Side-chain replacements in an antibody Fv against a DUF1697 protein

An aspartate on a helix of this archaeal DUF1697 domain-containing protein reaches toward the antibody and hydrogen-bonds to the backbone of CDR-H3. Beside that helix, strands offer a patch of nonpolar side chains. All structures and outcomes here are computed rather than measured.

Target: MDRGVAFIRGIGMFGRNNYRKEEILECLDQIKSFRIVGMYGNDNVIFEKEGMHYASAGKAIEDALERKFGKKFYVTTRSISTIKAIAEKFGNQML

Starting Fv: VH: QVQLVQSGAEVKKPGASVKVSCKGSGYTFTNHIIHWVRQAPGQRLEWIGEIDPENGETRYNQKFKGRVTLTVDISASTAYMELSSLRSEDTAVYYCARSMKQLPFRDIWGQGTLVTVSS VL: DVVMTQSPLSLPVTPGEPASISCRSSQSLLHSEGFSRLNWYLQKPGQSPQLLIYGMIFQFSGVPDRFSGSGSGTDFTLKISRVEAEDVGVYYCMQLLQTPYTFGQGTKVEIK

Modelled complex:
């Protein structure tokens, strides 16, 4: 089981045309091949996956958002271990 | 707007049954689990059980299994909780709440239904 | 059943000052490494509970940043960095790891 962070661009979480956190979470909750752990901030989703590549998880998120909202979103994924390794190298200023 | 609207207050005698309804609106009813929770006067919240409207699957708190039945009417976007063999200690406010299927939280709650069991 | 124990049960507060509520579970709530199946709710007088924090640390939509959650597998804390008058009510922790899902006793927060 792999854990990652998805960075979602194009959400616009605070404006009048912005999508609410719960709407994003509802959309992603329907994706069967991966599981949301939670949403941090306005555009960071922590997830778990089995056997799926991180790029494929990112693509699944993009596709689900596009089907729900009718516009293209851009998602970058990183493993949690990669983020922890960066934080440790720079003195534990993260997670 | 997303809402859960519950049926009105009920007064029952011991040994009777009560059926509380919970109507969802403003969302796709089958995309969320419906939970039932109660709060007796001055007591902590107590989970009764849950139902997945998509497939009718239920899970019950064993404390209530045998006395509680959870059902849904998908066409009416309504969940029901029936509690039988009522006792005075069943006097409580009964809430329905929805949750996402994979995320462990209840984001919308009904307004509550007071059920009073007295002789 | 997982027993949830809150302390304090009553918490008088002064607006503008921090407040902290503790919750302890009888067994680990860890679901994912670093993430526990624990929620925090606020029930204001005469209202239904409202979600504040889910998954131990994640703020629900619209919840002010002054609310934060932290903890381990069995010991959890809700912090309010600067209490406001609108924060009064009963706070509950809830475990969602295994059925039956269970709540703490509640912590009544009130202005002193």
């Amino acid at each position: 089981m792999d854990r990652g962070v998805a960075f979602i661009r194009g959400i616009g979480m605070f404006g009048r045309n912005n999508y609410r956190k719960e709407e994003i979470l509802e959309c992603l909750d329907q994706i069967k091949s991966f599981r949301i752990v939670g949403m941090y901030g306005n555009d960071n989703v922590i997830f778990e996956k089995e056997g799926m590549h991180y790029a494929s998880a990112g693509k699944a998120i993009e596709d689900a958002l596009e089907r729900k909202f009718g516009k293209k979103f851009y998602v970058t994924t990183r493993s949690i271990s990669t983020i922890k390794a960066i934080a440790e190298k720079f003195g534990n200023q993260m997670l | 707007q997303v809402q859960l609207v519950q049926s009105g207050a009920e007064v029952k005698k011991p040994g009777a049954s009560v059926k509380v309804s919970c109507k969802g609106s403003g969302y796709t009813f089958t995309n969320h689990i419906i939970h039932w929770v109660r709060q007796a006067p001055g007591q902590r919240l107590e989970w009764i059980g849950e139902i997945d409207p998509e497939n009718g699957e239920t899970r019950y708190n064993q404390k209530f299994k045998g006395r509680v039945t959870l059902t849904v009417d998908i066409s009416a976007s309504t969940a029901y909780m029936e509690l039988s063999s009522l006792r005075s200690e069943d006097t409580a406010v009964y809430y329905c709440a929805r949750s996402m299927k994979q995320l462990p939280f209840r984001d919308i709650w009904g307004q509550g239904t007071l059920v009073t069991v007295s002789s | 059943d997982v027993v949830m124990t809150q302390s304090p049960l009553s918490l008088p507060v002064t607006p503008g000052e921090p407040a902290s509520i503790s919750c302890r579970s009888s067994q680990s709530l860890l679901h994912s490494e670093g993430f526990s199946r624990l929620n925090w709710y606020l029930q204001k007088p005469g209202q239904s509970p409202q979600l504040l924090i889910y998954g131990m640390i994640f703020q629900f939509s619209g919840v002010p940043d002054r609310f934060s959650g932290s903890g381990s597998g069995t010991d959890f804390t809700l912090k309010i960095s600067r209490v406001e008058a609108e924060d009064v009510g009963v706070y509950y922790c809830m475990q969602l790891l295994q059925t039956p899902y269970t709540f703490g006793q509640g912590t009544k927060v009130e202005i002193k």

Numbering is sequential along each chain. Antibody residues carry VH or VL, and unprefixed residues, such as that aspartate, D29, are the target's. Each variant is made from and compared with the reference, the best design so far.

VH M100, in CDR-H3, lies against L25, E26 and D29 on the helix. Does VH M100H improve predicted binding, or is it a liability? It is a severe liability. No reliable bound structure emerges, so we can only infer that a rigid, polar ring suits this spot less than a flexible, nonpolar chain.

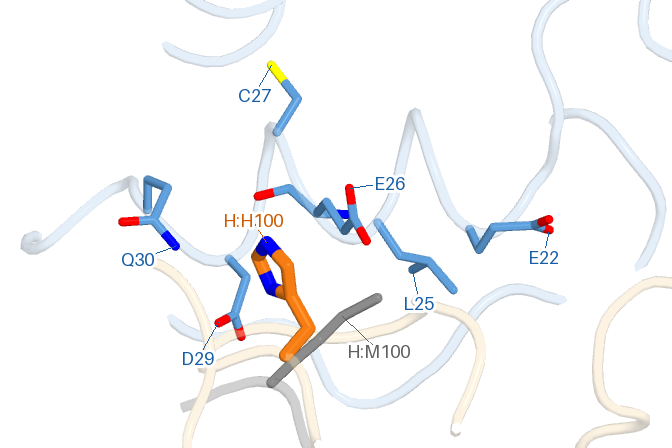
VH M100H laid onto the reference pose near L25, E26 and D29, with the old side chain gray, the new one orange and target residues blue. Here and below, any dashes link polar atoms that lie close in one sampled model; the discussion ignores those that don't recur across predictions.

VL H31, in CDR-L1, hydrogen-bonds to R35. Is VL H31Y likely to harm binding? No, it is predicted to help, and this variant becomes the reference. The tyrosine rests against R35, while new hydrogen bonds join VL S32 to R3 and the VL Q59 backbone to K21. A broader ring may sit better along the arginine.

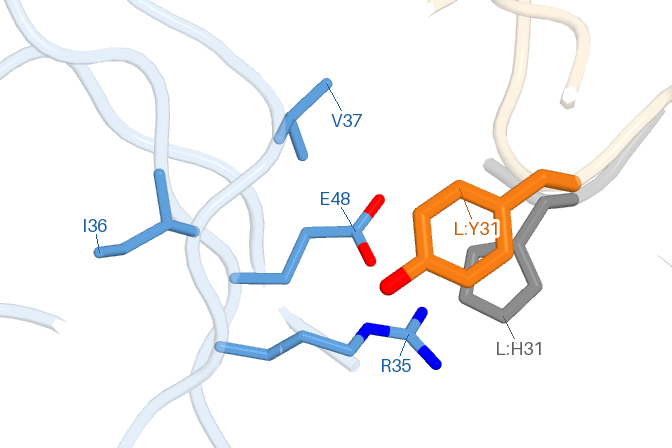
VL H31Y with the target's R35, I36, V37 and E48.

If we make VL Y31T, removing that ring from R35, do we lose affinity? Yes, predicted affinity falls. Threonine finds no lasting contact, and VL S32 loses its hydrogen bonds to R3 and E48. It is probably too short to reach R35 as histidine and tyrosine can.

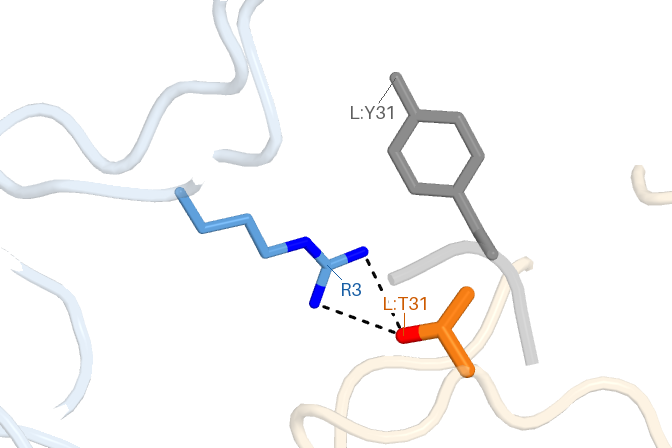
VL Y31T near R3, with the reference laid onto the variant's pose.

VH Q102 touches D29, bonds to it through its own backbone, and also hydrogen-bonds to the backbone of D29 and I31. Would you keep VH Q102M or drop it? Drop it, since modelled binding suffers. Methionine retains the bond from its own backbone and lies against D29 and R35, but has no side-chain amide to offer the target's backbone, which likely explains the cost.

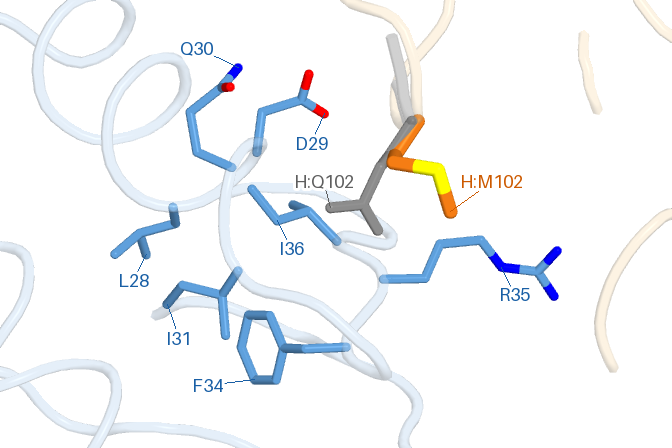
VH Q102M among the target's D29, I31, F34 and R35.

VH R98 forms a salt bridge with E26, and VL F58, in CDR-L2, covers V37, G38, M39, Y40 and I46. Could you say whether VH R98S + VL F58P is a favourable change? No, it is predicted to be strongly unfavourable, and the complex cannot be modelled with confidence. The lost charge, the lost ring or proline's constraint on the loop could each matter, and this variant cannot separate them.

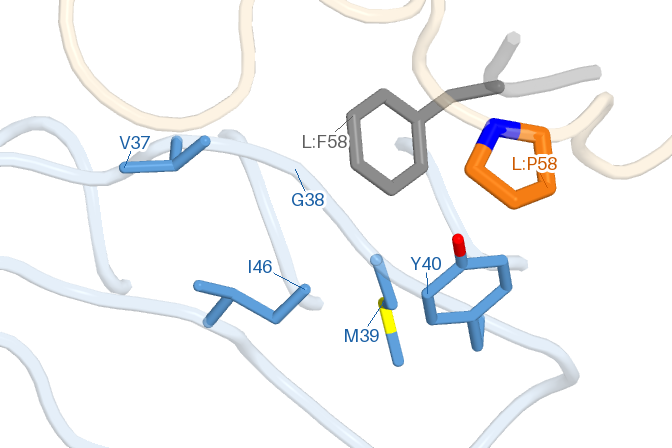
VL F58P laid onto the reference pose beside V37, G38, M39, Y40 and I46.

VH M100N puts a small amide where methionine meets L25, E26 and D29. Does it strengthen binding or weaken it? Computed binding is far weaker, with no dependable placement of the antibody. Like histidine, asparagine is polar, which suggests that the surface around L25 needs a nonpolar partner.

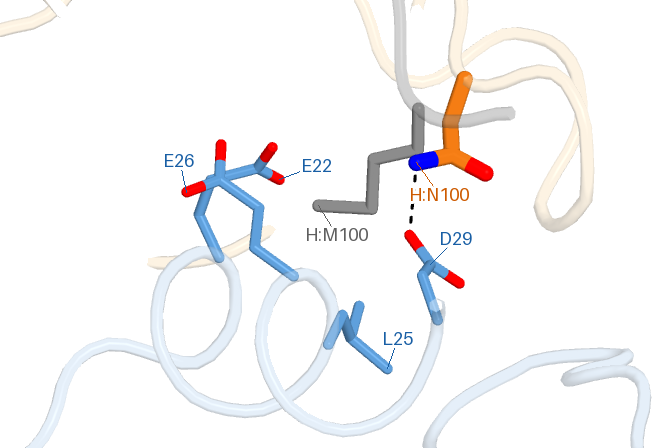
VH M100N with the target's E22, L25, E26 and D29.

VL S32 hydrogen-bonds to R3 and E48. Is VL S32Q likely to be harmful? Yes, binding is expected to weaken. Glutamine bonds to R3 only through its backbone and loses E48. Serine's short reach seems to put its hydroxyl where a longer side chain overshoots.

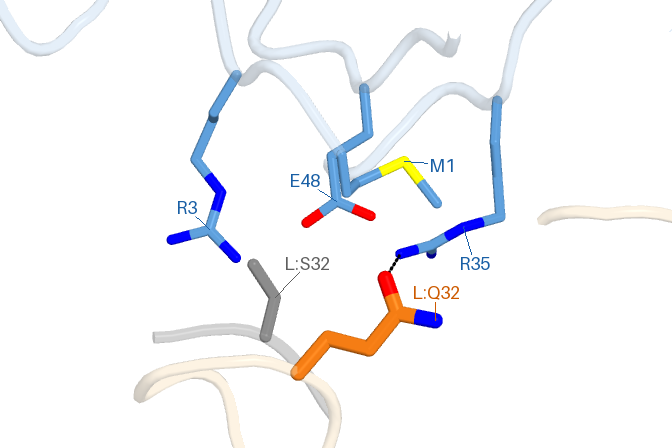
VL S32Q with the target's M1, R3, R35 and E48.

VH H32, in CDR-H1, leans on E26. If we make VH H32Y, do we lose affinity? No, predicted affinity stays about the same, and the reference keeps histidine. Tyrosine preserves the contact and adds a hydrogen bond to E26, perhaps gaining little because the bond merely replaces one to water.

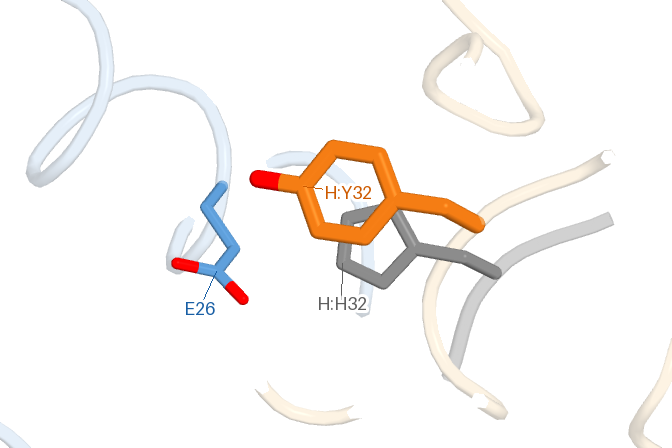
VH H32Y beside the target's E26.

VH M100L offers a branched hydrocarbon in place of the methionine against L25, E26 and D29. Would you keep this variant or drop it? Keep it: predicted binding improves, and it becomes the reference. Leucine touches the same residues, while VH N31 gains a hydrogen bond to E26 and VH Q102 another to the F34 backbone, although VL Y31 leaves R35. Leucine supplies the nonpolar surface that histidine and asparagine lack, and being less flexible than methionine, it may seat the loop more firmly.

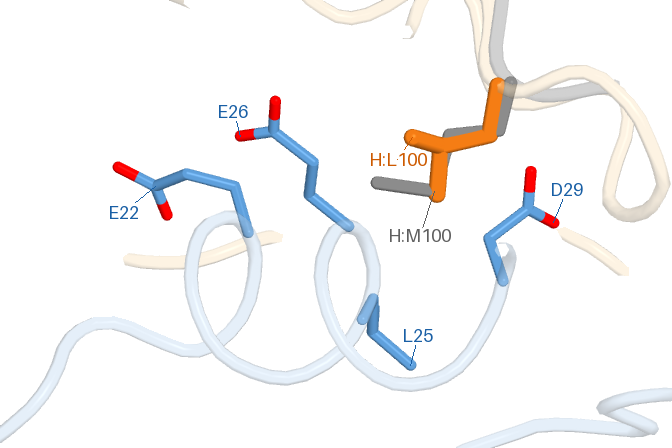
VH M100L with the target's E22, L25, E26 and D29.

VH F105 contacts E22 and L25, while VL F60 only grazes E22. Would you call VH F105L + VL F60L favourable for binding? Yes, the prediction is favourable, and both replacements enter the reference. VH L105 keeps L25 but releases E22, VL L60 settles against E22, and VL S61 gains contact with R20. The smaller side chains may fit around the helix more easily, but neither can be credited alone.

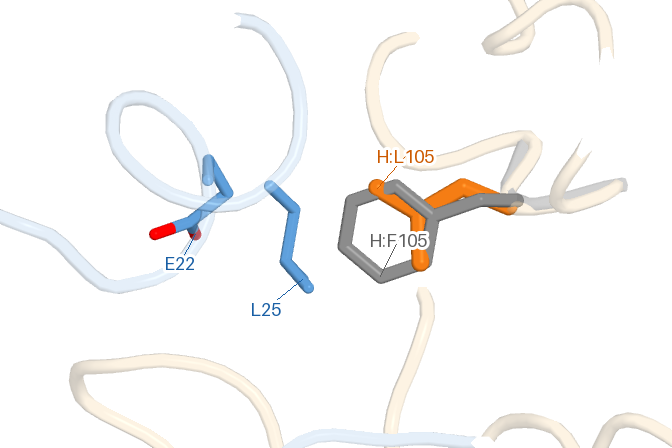
VH F105L beside the target's E22 and L25.

VL L60 now rests on E22. Does VL L60D improve binding, or is it a liability? It is a predicted liability. Aspartate holds no stable contact, and VL S61 leaves R20, although VL E33 gains a salt bridge with R3. Repulsion between the new carboxylate and E22 is a plausible cause.

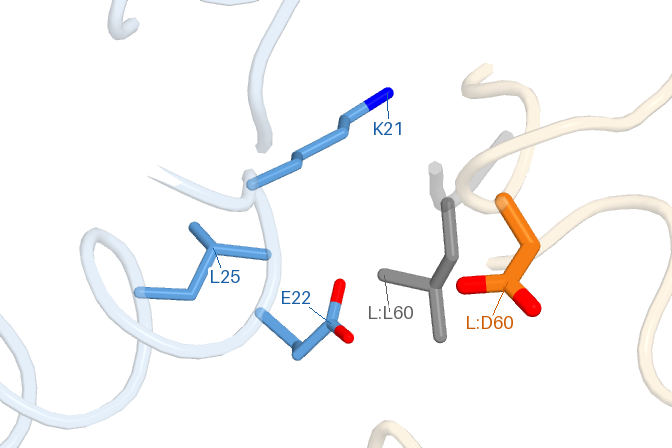
VL L60D with the target's K21, E22 and L25.

VH K101 hydrogen-bonds to D29 through its backbone. Is VH K101G likely to be harmful? Yes, it is predicted to be very harmful, leaving no trustworthy bound arrangement. The contacts do not explain this, since glycine could make the same bond. Its extra freedom may unsettle the loop shape that presents the backbone to D29.

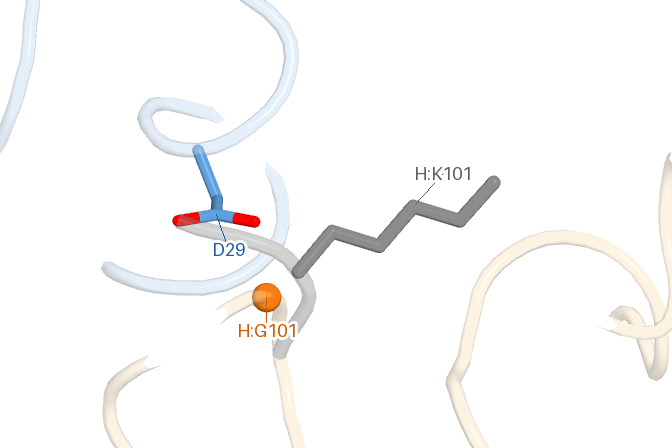
VH K101G laid onto the reference pose beside D29.

VL F58 spreads over V37, G38, M39, Y40 and I46. If we make VL F58S, do we lose affinity? Yes, computed affinity drops. Serine hydrogen-bonds to the M39 backbone but leaves the patch uncovered, and VL Y54 loses its hold on G38 and M39. A small polar group apparently cannot repay the loss of the ring's buried surface.

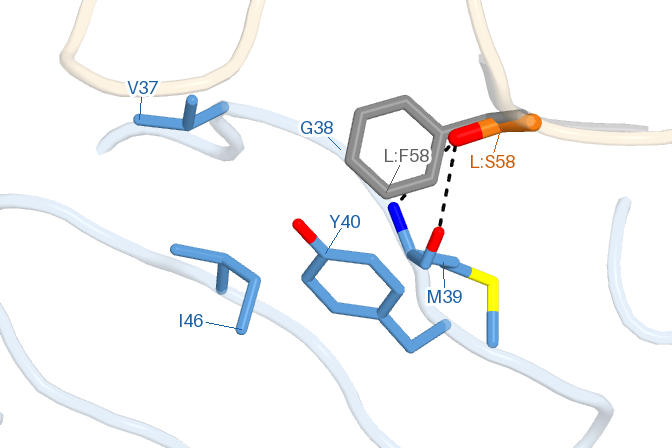
VL F58S with the target's V37, G38, M39, Y40 and I46.

VL E33 bonds to R3 through its backbone. Would you keep or drop VL E33D, which shortens the side chain and preserves its charge? Drop it, as predicted binding suffers. Aspartate retains the bond and touches V37 and E48, but VL S32 loses its bonds to R3 and E48, and VL F35 leaves R3. An acid so close to E48 may disturb the loop.

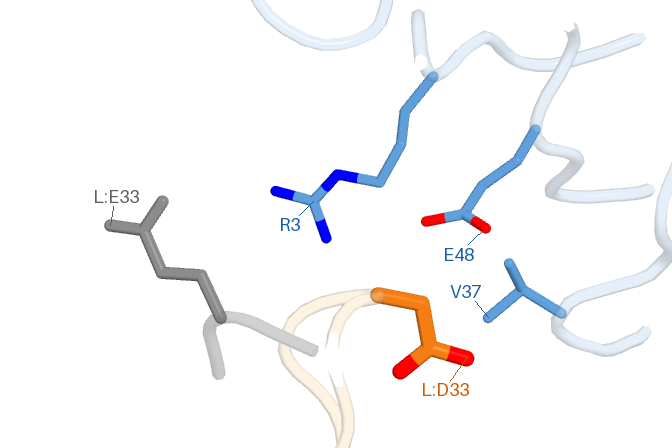
VL E33D near R3, V37 and E48, with the reference laid onto the variant's pose.

VL F58T puts a small, branched side chain in place of the ring over V37 through Y40 and I46. Could you say whether this is favourable? No, it is unfavourable for modelled binding. Threonine touches K21 instead, and hydrogen bonds from VH N31 to E26 and from VH Q102 to F34 disappear. Like serine, it is probably too small to span the patch.

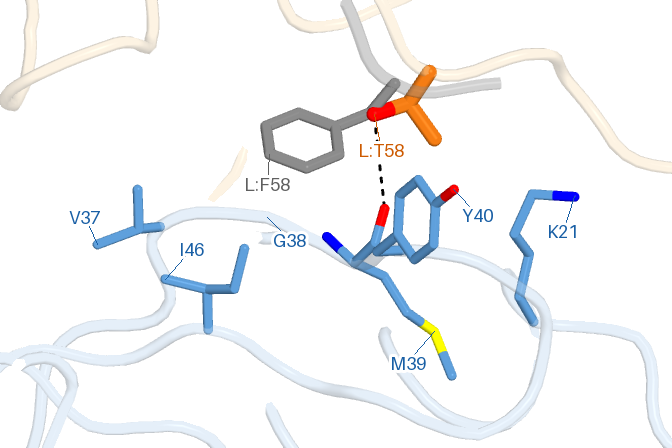
VL F58T with the target's K21, V37, G38, M39, Y40 and I46.

The best design overall carries VH M100L + VH F105L + VL H31Y + VL F60L. Its interface is modelled with confidence, and it is predicted to bind far better than the start.

Final Fv: VH: QVQLVQSGAEVKKPGASVKVSCKGSGYTFTNHIIHWVRQAPGQRLEWIGEIDPENGETRYNQKFKGRVTLTVDISASTAYMELSSLRSEDTAVYYCARSLKQLPLRDIWGQGTLVTVSS VL: DVVMTQSPLSLPVTPGEPASISCRSSQSLLYSEGFSRLNWYLQKPGQSPQLLIYGMIFQLSGVPDRFSGSGSGTDFTLKISRVEAEDVGVYYCMQLLQTPYTFGQGTKVEIK

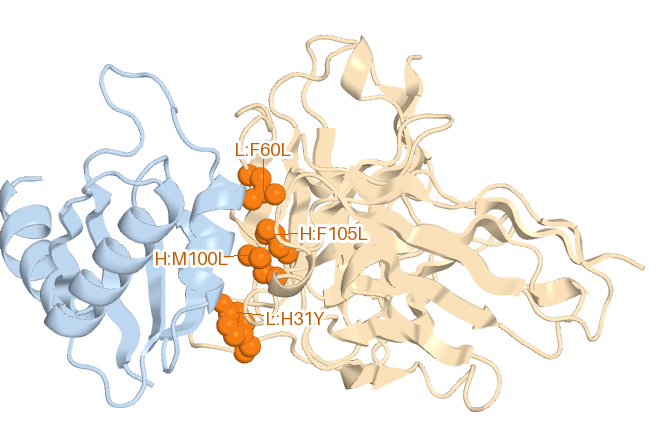
The whole final complex, with the target pale blue, the antibody pale orange and side chains that differ from the start as orange spheres.

Along the helix, the predictions favour a CDR-H3 that covers L25 with nonpolar side chains and turns its backbone toward D29. Leucine does best at VH 100, ahead of methionine, while histidine and asparagine do very poorly. Glutamine at VH 102 supplies an amide for the target's backbone, and glycine is best avoided at VH 101. Leucines at VH 105 and VL 60 are favoured as a pair, whereas an acid at VL 60, next to E22, is not. VH 32 accepts histidine or tyrosine.

Across the strands, the predictions favour phenylalanine at VL 58 over the patch from V37 to Y40 and I46, and tyrosine at VL 31, although its contact with R35 does not persist in the final design. Small polar replacements lose ground at both positions. Near R3 and E48, they favour serine at VL 32 and glutamate at VL 33, where lengthening the first or shortening the second costs hydrogen bonds.